# Predicted effects of single edits on a two-helix minibinder against an IS200-like transposase domain

A tyrosine on a target helix, one turn beyond a histidine, is the most distinctive feature of this site. It offers a broad aromatic face in a neighborhood otherwise dominated by histidines and polar or charged side chains. The target is a transposase IS200-like domain-containing protein from Bacteria candidate phyla, and the binder is a 67-residue minibinder.

Target sequence: MRKKHRDSQKRIYIPNVCYFLTTNTLQRYPYFMEPIFCEIFMENLKLCKELKGFELYGWFLGYDHIHLQIKSGECFSYSGIMHFLKRNFSHNINLIMGYIEGADNYPRLQFRGILKKYRTQFLQKYPHSHPFPQFRWQKSYHDHYIRDEHDFMIHLKYLEYQILKHNMSKDWKYTFLNPEYEDLLDDSY

Starting binder sequence: MLTDKELENAASDIKMAVRMAAIDVADDMEAEAGGDDEKDEEIEKALKDFLDKVSDIVDELLEKAKQ

A model of the two together, with the target as the first chain:
């Protein structure tokens, strides 16, 4: 149902282009048990939001998967946003792990400095070798079109439940519930 | 007696519960397949077919409950 007019009773927004998205690491390898990779993912999410202009209402980063609740902007589809996010993260994390060599074609020079910082931290933590396979996402991802306010709410509640569902540590940082990341969130209904 | 809106919300709850459980199973099966693209595609097709049928069944139940 599309928004029809501007009086106060008709201002209730029903998310008709909002999506709930899930993607897994290949074979569910738990890359995100390494906080360095979580931090790189958060920087990639920030960059993607900046470049693609989507609204973000909820998110969760688990050990082997992510969930996003987003609304695409005017210029990019949700599938284009997911393609960019997944591809850019795969490139960056493999660069840091040493599986690929010096690609300099980042759209932001500041982001290149961020990757250099995390590569330095990674090499300090794993100075000889590291246990991580070359990063890949599972080829498929799951998309669900959120049709109304109730559907929007129950998917946010599912995101809130993720820490418990996956028996994450009590101080798990990488959830939209963490105030540290509040500036990434857009207003929800 | 539930209102039509309460029945619609219950239908959404059922669809989501089934979908999330089925996705978990499909993702486990894909992980066990070891990145075999053909098996992954078969599993994803079966998942989509299953969820479409579940959605149709839930919608039929919803319409009957509203009568």
């Amino acid at each position: 149902m599309r928004k029809k007019h501007r009086d106060s009773q008709k201002r209730i927004y029903i998310p008709n282009v909002c999506y709930f998205l899930t993607t897994n690491t290949l074979q569910r390898y738990p890359y995100f048990m390494e906080p360095i990779f979580c931090e790189i993912f958060m920087e990639n999410l920030k960059l993607c939001k900046e470049l693609k202009g989507f609204e973000l209402y909820g998110w969760f980063l688990g050990y082997d998967h992510i969930h996003l609740q987003i609304k695409s902007g005017e210029c990019f589809s949700y599938s284009g946003i997911m393609h960019f996010l997944k591809r850019n993260f795969s490139h960056n994390i493999n660069l840091i792990m040493g599986y690929i060599e010096g690609a300099d074609n980042y759209p932001r020079l500041q982001f290149r400095g961020i990757l250099k910082k995390y590569r330095t931290q990674f090499l300090q933590k794993y100075p000889h070798s590291h246990p991580f396979p070359q990063f890949r996402w599972q080829k498929s991802y799951h998309d669900h079109y959120i049709r109304d306010e109730h559907d929007f709410m129950i998917h946010l509640k599912y995101l809130e439940y993720q820490i418990l569902k996956h028996n994450m540590s009590k101080d798990w940082k990488y959830t939209f519930l963490n105030p540290e990341y509040e500036d990434l969130l857009d207003d929800s209904y | 007696m539930l209102t039509d809106k309460e029945l619609e919300n219950a239908a959404s709850d059922i669809k989501m519960a089934v979908r999330m459980a089925a996705i978990d199973v499909a993702d486990d099966m894909e992980a066990e397949a070891g990145g075999d693209d053909e098996k992954d595609e078969e599993i994803e097709k079966a998942l989509k077919d299953f969820l479409d049928k579940v959605s149709d069944i839930v919608d039929e139940l919803l319409e009957k409950a509203k009568q």

The tyrosine is Tyr158 of the target, and the nearby histidine is His155. Around them lie the target's His142, His144 and His150, the basic residues Arg28, Lys139 and Lys165, and a polar loop from Arg136 to Tyr141. In the starting model, helix 1 of the binder covered the histidines and Tyr158, while the start of helix 2 faced the polar loop. Each variant below was compared with the working design, the best found up to that point. Structures and outcomes alike were computed by a prediction model; no binding was ever measured.

## 1. D13P

The edit D13P replaced an aspartate in the first half of helix 1 with proline. After it, the binder was predicted to hold on to the target much more loosely than the working design did. Asp13 had hydrogen-bonded to the target's His150. Proline cannot make that side-chain bond, and it commonly disrupts helices, so both effects may have contributed. The model gave no reliable placement for the new residue, and the working design stayed unchanged.

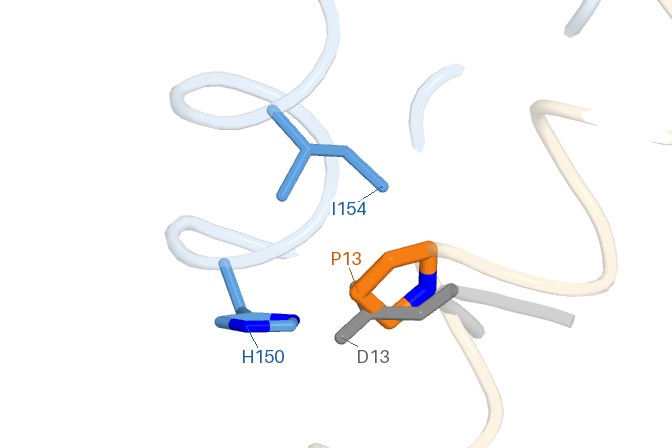
D13P, with the old side chain in gray, the new one in orange, and the target's His150 and Ile154 in blue. Each close-up shows one of several predicted models, with close polar atoms joined by dashes; a bond that most other predictions lack is treated as absent in the text.

## 2. A31E

The edit A31E put a glutamate in place of a small alanine near the end of helix 1. The variant should bind the target less tightly than the working design, according to the prediction. Ala31 had rested against the target's Gln27 and Arg28. A glutamate might have been expected to suit Arg28 by charge, but its position could not be modelled with confidence. The likelier problem is size, since the longer side chain needs room that alanine did not. The edit was not kept.

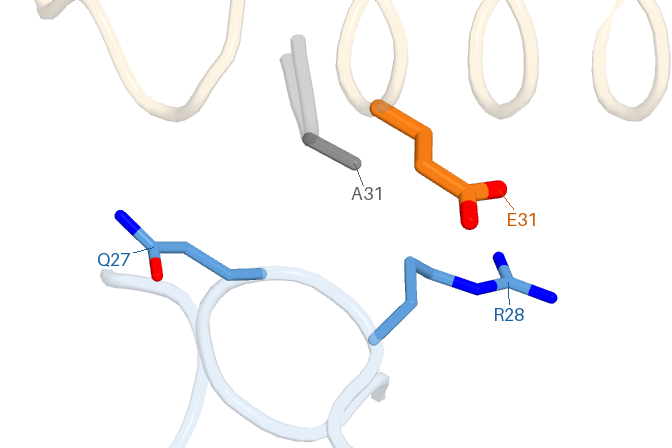
A31E beside the target's Gln27 and Arg28.

## 3. M16F

The edit M16F exchanged a methionine in the middle of helix 1 for phenylalanine. It seemed to help binding, by a plain margin in the prediction. Both side chains packed against the target's Ile154, His155 and Tyr158, so the set of neighbors did not change. An aromatic ring probably suits this mixed aromatic and greasy surface better than a flexible chain. Elsewhere, the binder's Asp37 gained a salt bridge with the target's Lys139, while Glu30 lost its hydrogen bond to the target's Gln138. M16F was carried forward into the working design.

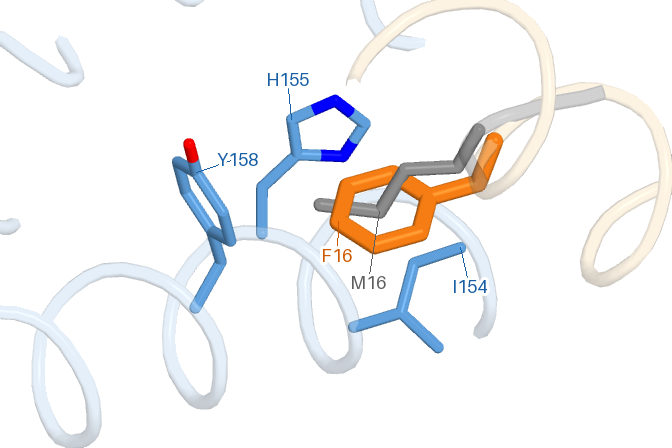
M16F against the target's Ile154, His155 and Tyr158.

## 4. M20F

The edit M20F made the same exchange one helical turn further along helix 1. In terms of predicted binding, it was a large step backward from the working design. Met20 had packed on the target's Tyr158, whereas the phenylalanine had no dependable modelled position. Greasiness was retained, so the fault probably lies in shape: a rigid ring may not fit where a slender, flexible chain did. Met20 was retained.

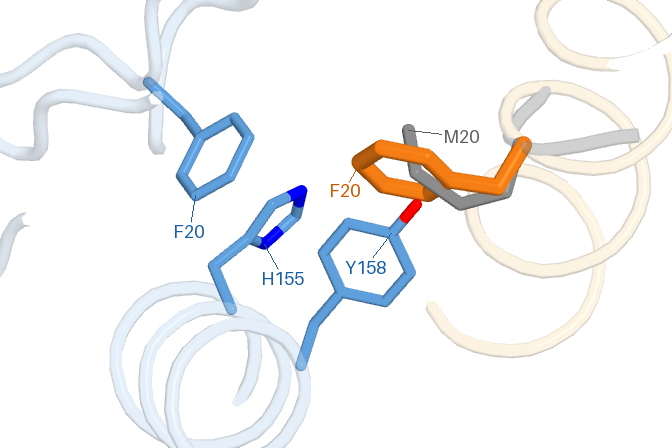
M20F near the target's Phe20, His155 and Tyr158.

## 5. D37E

The edit D37E lengthened an acidic side chain at the start of helix 2 by one carbon. Against the target, it was predicted to make for an essentially unchanged binder. Asp37 had formed a salt bridge with the target's Lys139, and Glu37 kept that bridge while also lying against the lysine. The preserved negative charge probably explains why so little changed. The aspartate stayed in the working design.

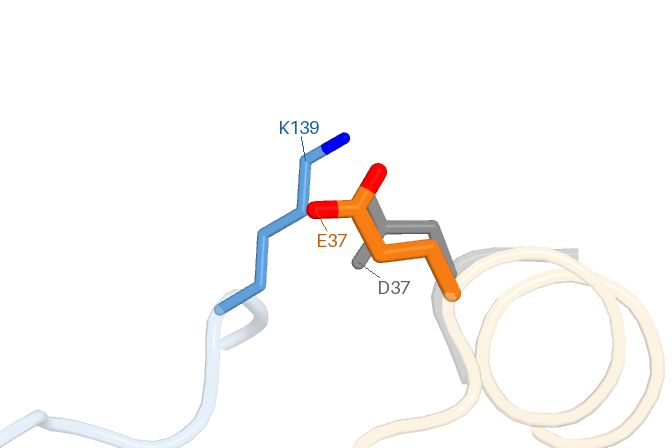
D37E facing the target's Lys139.

## 6. S12E

The edit S12E replaced a small polar serine in helix 1 with glutamate. It seems that this edit, when placed in the working design, was unfavorable to binding in the prediction. Ser12 had made only slight contact with the target's His150, Asp151 and Ile154. The glutamate brought a negative charge close to Asp151, which is also negative, and repulsion between the two is the probable cause. Ser12 was kept.

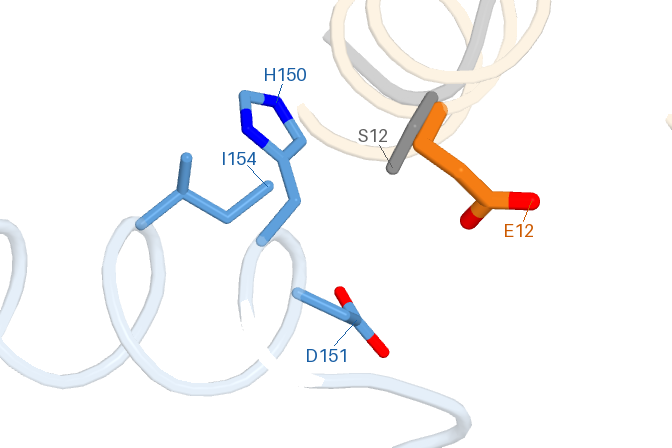
S12E near the target's His150, Asp151 and Ile154.

## 7. E41K

The edit E41K reversed the charge of a residue in the first turns of helix 2. After it, the binder was expected to hold on to the target about as tightly as the working design did. In that design Glu41 only grazed the target's Lys139, and the new lysine made no lasting contact with the target. With so little interaction to lose, a small effect is unsurprising, even though two lysines would be expected to repel each other at close range. Glu41 was left in place.

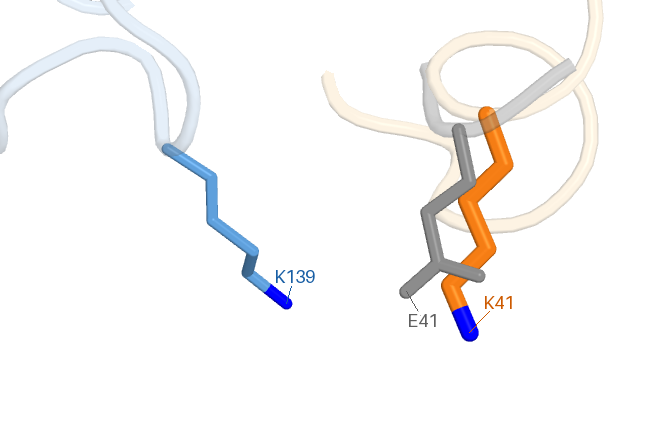
E41K and the target's Lys139.

## 8. E44P

The edit E44P introduced a proline into helix 2. The variant should bind the target less tightly than the working design, again as a prediction. Glu44 had both hydrogen-bonded to and packed against the target's Ser140; Pro44 kept the packing but lost the hydrogen bond. The loss of a polar partner, perhaps together with strain in the helix, could account for the decline. Glu44 remained.

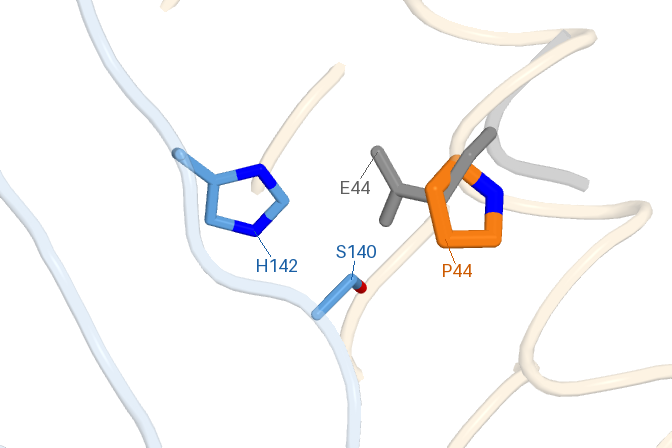
E44P beside the target's Ser140 and His142.

## 9. M20L

The edit M20L returned to position 20 in helix 1, this time with another greasy, unbranched-to-branched exchange. It seemed to hurt binding, and the predicted loss was large. Leucine still packed on the target's Tyr158, as methionine had, and the binder's Glu41 even gained a salt bridge with the target's Lys139. The listed contacts therefore do not explain the result. One possibility is that leucine, shorter and branched, fills the space beside the tyrosine less well. Met20 stayed.

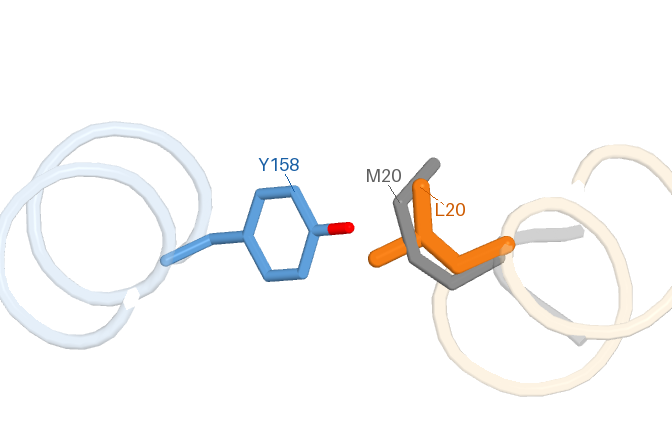
M20L against the target's Tyr158.

## 10. M20D

The edit M20D placed a short, negatively charged side chain at the same position. In terms of predicted binding, it was a large step backward from the working design. The packing of Met20 on the target's Tyr158 was replaced by a residue the model could not place with confidence. Aspartate offers little greasy surface to an aromatic ring, which probably accounts for the loss. The methionine was kept once more.

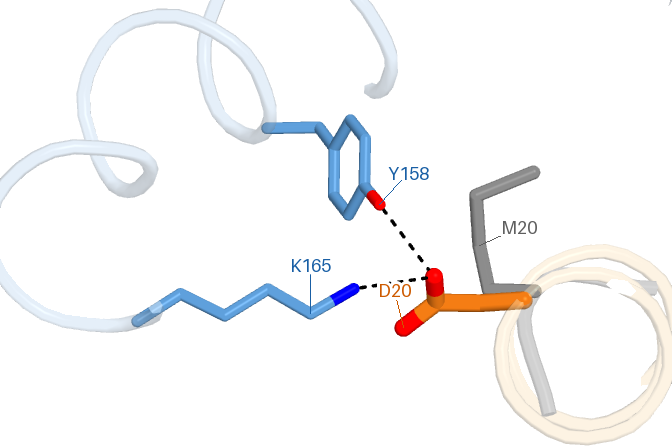
M20D near the target's Tyr158 and Lys165.

## 11. E44H

The edit E44H replaced the glutamate in helix 2 with histidine. Against the target, it was predicted to make for a better binder, by a plain margin. Glu44 had bonded to and packed on the target's Ser140. His44 still packed there, reached the target's His142 as well, and hydrogen-bonded to the backbone of Tyr141. A flat aromatic side chain that can also hydrogen-bond plausibly suits this spot. Nearby, the binder's Asp40 gained packing on Lys139 and a hydrogen bond to the backbone of Ser140, while Asp37 traded its salt bridge with Lys139 for packing. E44H joined M16F in the working design.

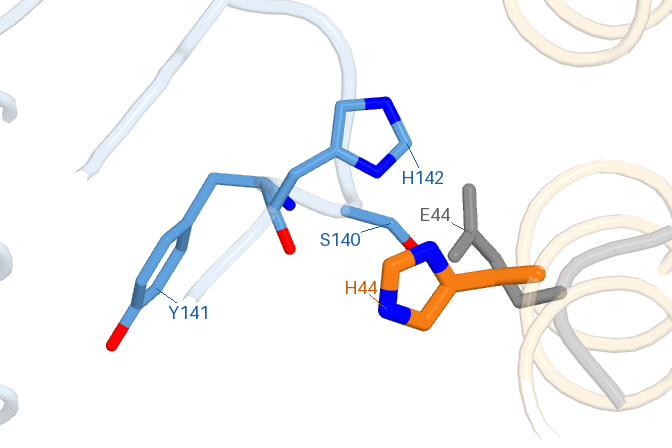
E44H with the target's Ser140, Tyr141 and His142.

## 12. F16H

The edit F16H changed the phenylalanine now at position 16 of helix 1 to histidine. It seems that this edit, when placed in the working design, was unfavorable to binding in the prediction. His16 still packed on the target's Ile154, His155 and Tyr158, and even added a hydrogen bond to His155. That bond evidently did not compensate in the model, perhaps because the histidine ring is smaller and more polar than phenylalanine's. The binder's Asp40 also lost its packing on Lys139. Phe16 was retained.

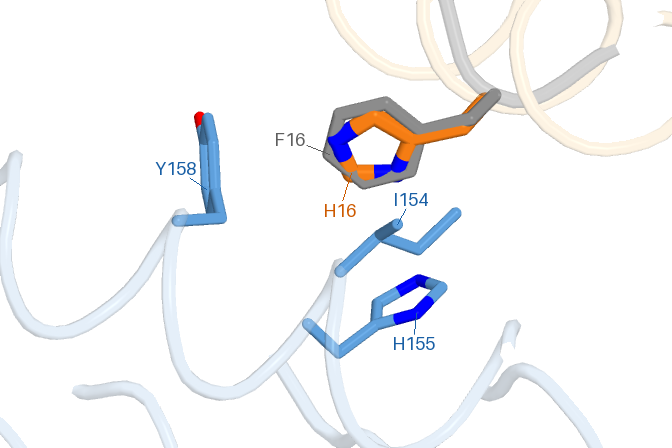
F16H against the target's Ile154, His155 and Tyr158.

## 13. G34L

The edit G34L put a bulky leucine into the loop between the binder's helices. After it, the binder was predicted to hold on to the target more loosely than the working design did. The backbone of Gly34 had hydrogen-bonded to the target's Gln138. That bond disappeared, and Leu34 made only a marginal contact with the target's Gln27. Asp40 again lost its packing on Lys139. Glycine's small size and freedom of shape probably matter in this loop, so it was kept.

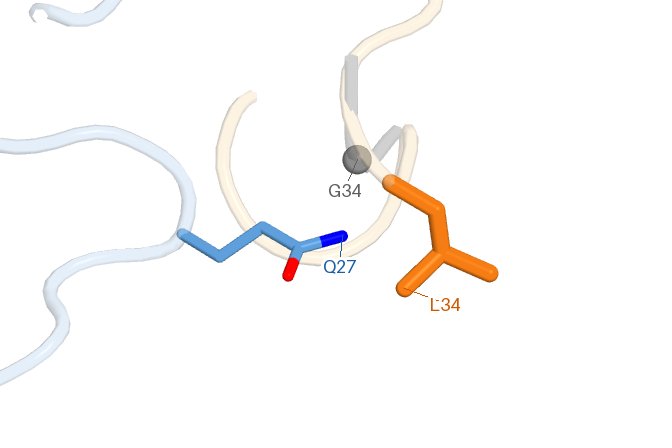
G34L and the target's Gln27.

## 14. I23Q

The edit I23Q replaced a greasy isoleucine in helix 1 with polar glutamine. The variant should bind the target more tightly than the working design, by a plain predicted margin. Both side chains packed on the target's His142, and no other contact change was seen, so the contacts alone do not explain the gain. A polar side chain may simply be more at ease beside a histidine in polar surroundings. I23Q was carried forward with M16F and E44H.

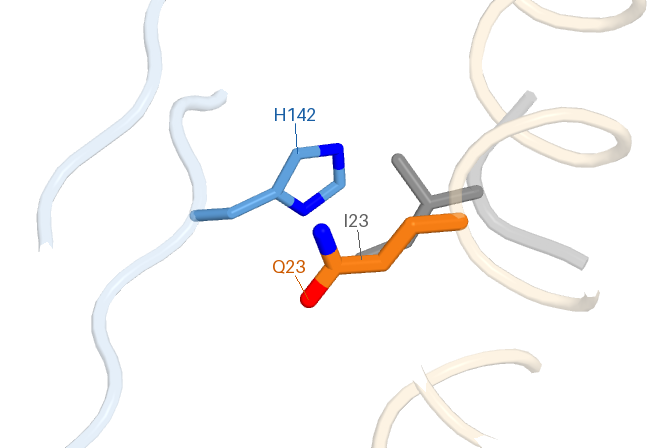
I23Q beside the target's His142.

## 15. S55E

The edit S55E introduced a negative charge in the second half of helix 2. It seemed not to matter for binding, as far as the prediction shows. Ser55 had no lasting contact with the target, whereas Glu55 formed a salt bridge with the target's Arg147. The charges are well matched, but a bridge at an exposed edge may add little, since both partners give up water to form it. Ser55 stayed.

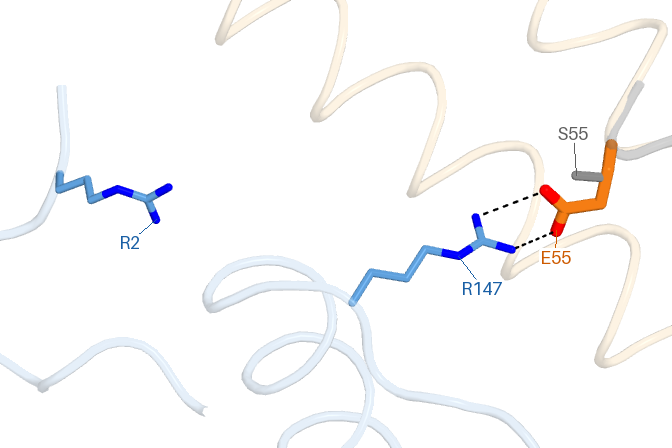
S55E near the target's Arg2 and Arg147.

## 16. D59S

The edit D59S removed a negative charge further along helix 2. In terms of predicted binding, it was neither a gain nor a loss relative to the working design. Neither Asp59 nor Ser59 made a lasting contact with the target, which fits the absence of a clear effect. The aspartate was kept.

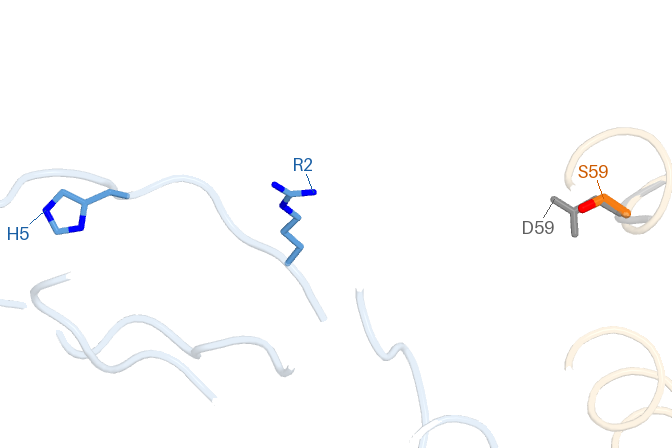
D59S near the target's Arg2 and His5.

## The best design

The overall best was the design reached with I23Q, which carries M16F + E44H + I23Q. It was predicted to bind far better than the starting design, and its interface was modelled with confidence.

Final binder sequence: MLTDKELENAASDIKFAVRMAAQDVADDMEAEAGGDDEKDEEIHKALKDFLDKVSDIVDELLEKAKQ

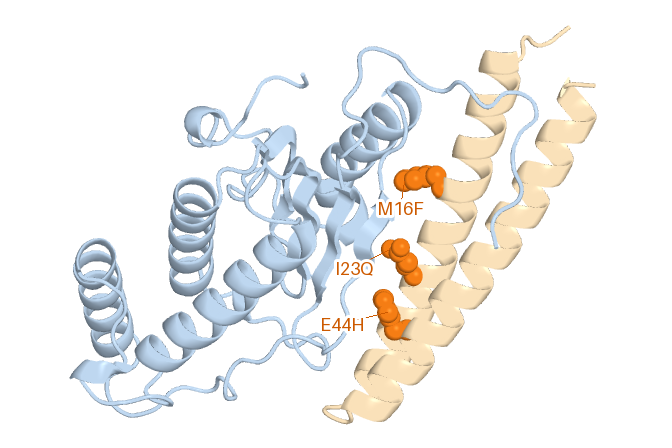
The whole final complex, with the target in pale blue, the binder in pale orange, and the side chains that differ from the start as orange spheres.

## What this target wants from a binder

The predictions favor a helix that presents two different greasy side chains to the target's Tyr158. Position 16 favored phenylalanine over both methionine and histidine, which points to a large, nonpolar ring. Position 20 favored methionine: phenylalanine, leucine and aspartate were all much worse, so greasiness alone does not meet its needs.

Around that core, polar partners suit the target's histidines. Aspartate at 13 should be kept for His150, and proline avoided there. Glutamine at 23 was favored over isoleucine beside His142, though the reason remains uncertain. Histidine at 44 was favored over glutamate and proline, where it meets Ser140, Tyr141 and His142.

Space and charge set the limits. The predictions favor alanine over glutamate at 31, glycine over leucine at 34, and no added negative charge at 12, near Asp151. In the final model, the binder's Asp24 and Asp28 pair with the target's Lys165 and Arg28, and Asp27 bonds to Asn24 and His142; these were never varied, so keeping them is a sensible default rather than a tested rule.

Facing Lys139, either acid served at 37, and even a charge reversal at 41 had little effect. Positions 55 and 59 also tolerated change, so the predictions offer little reason to seek gains there.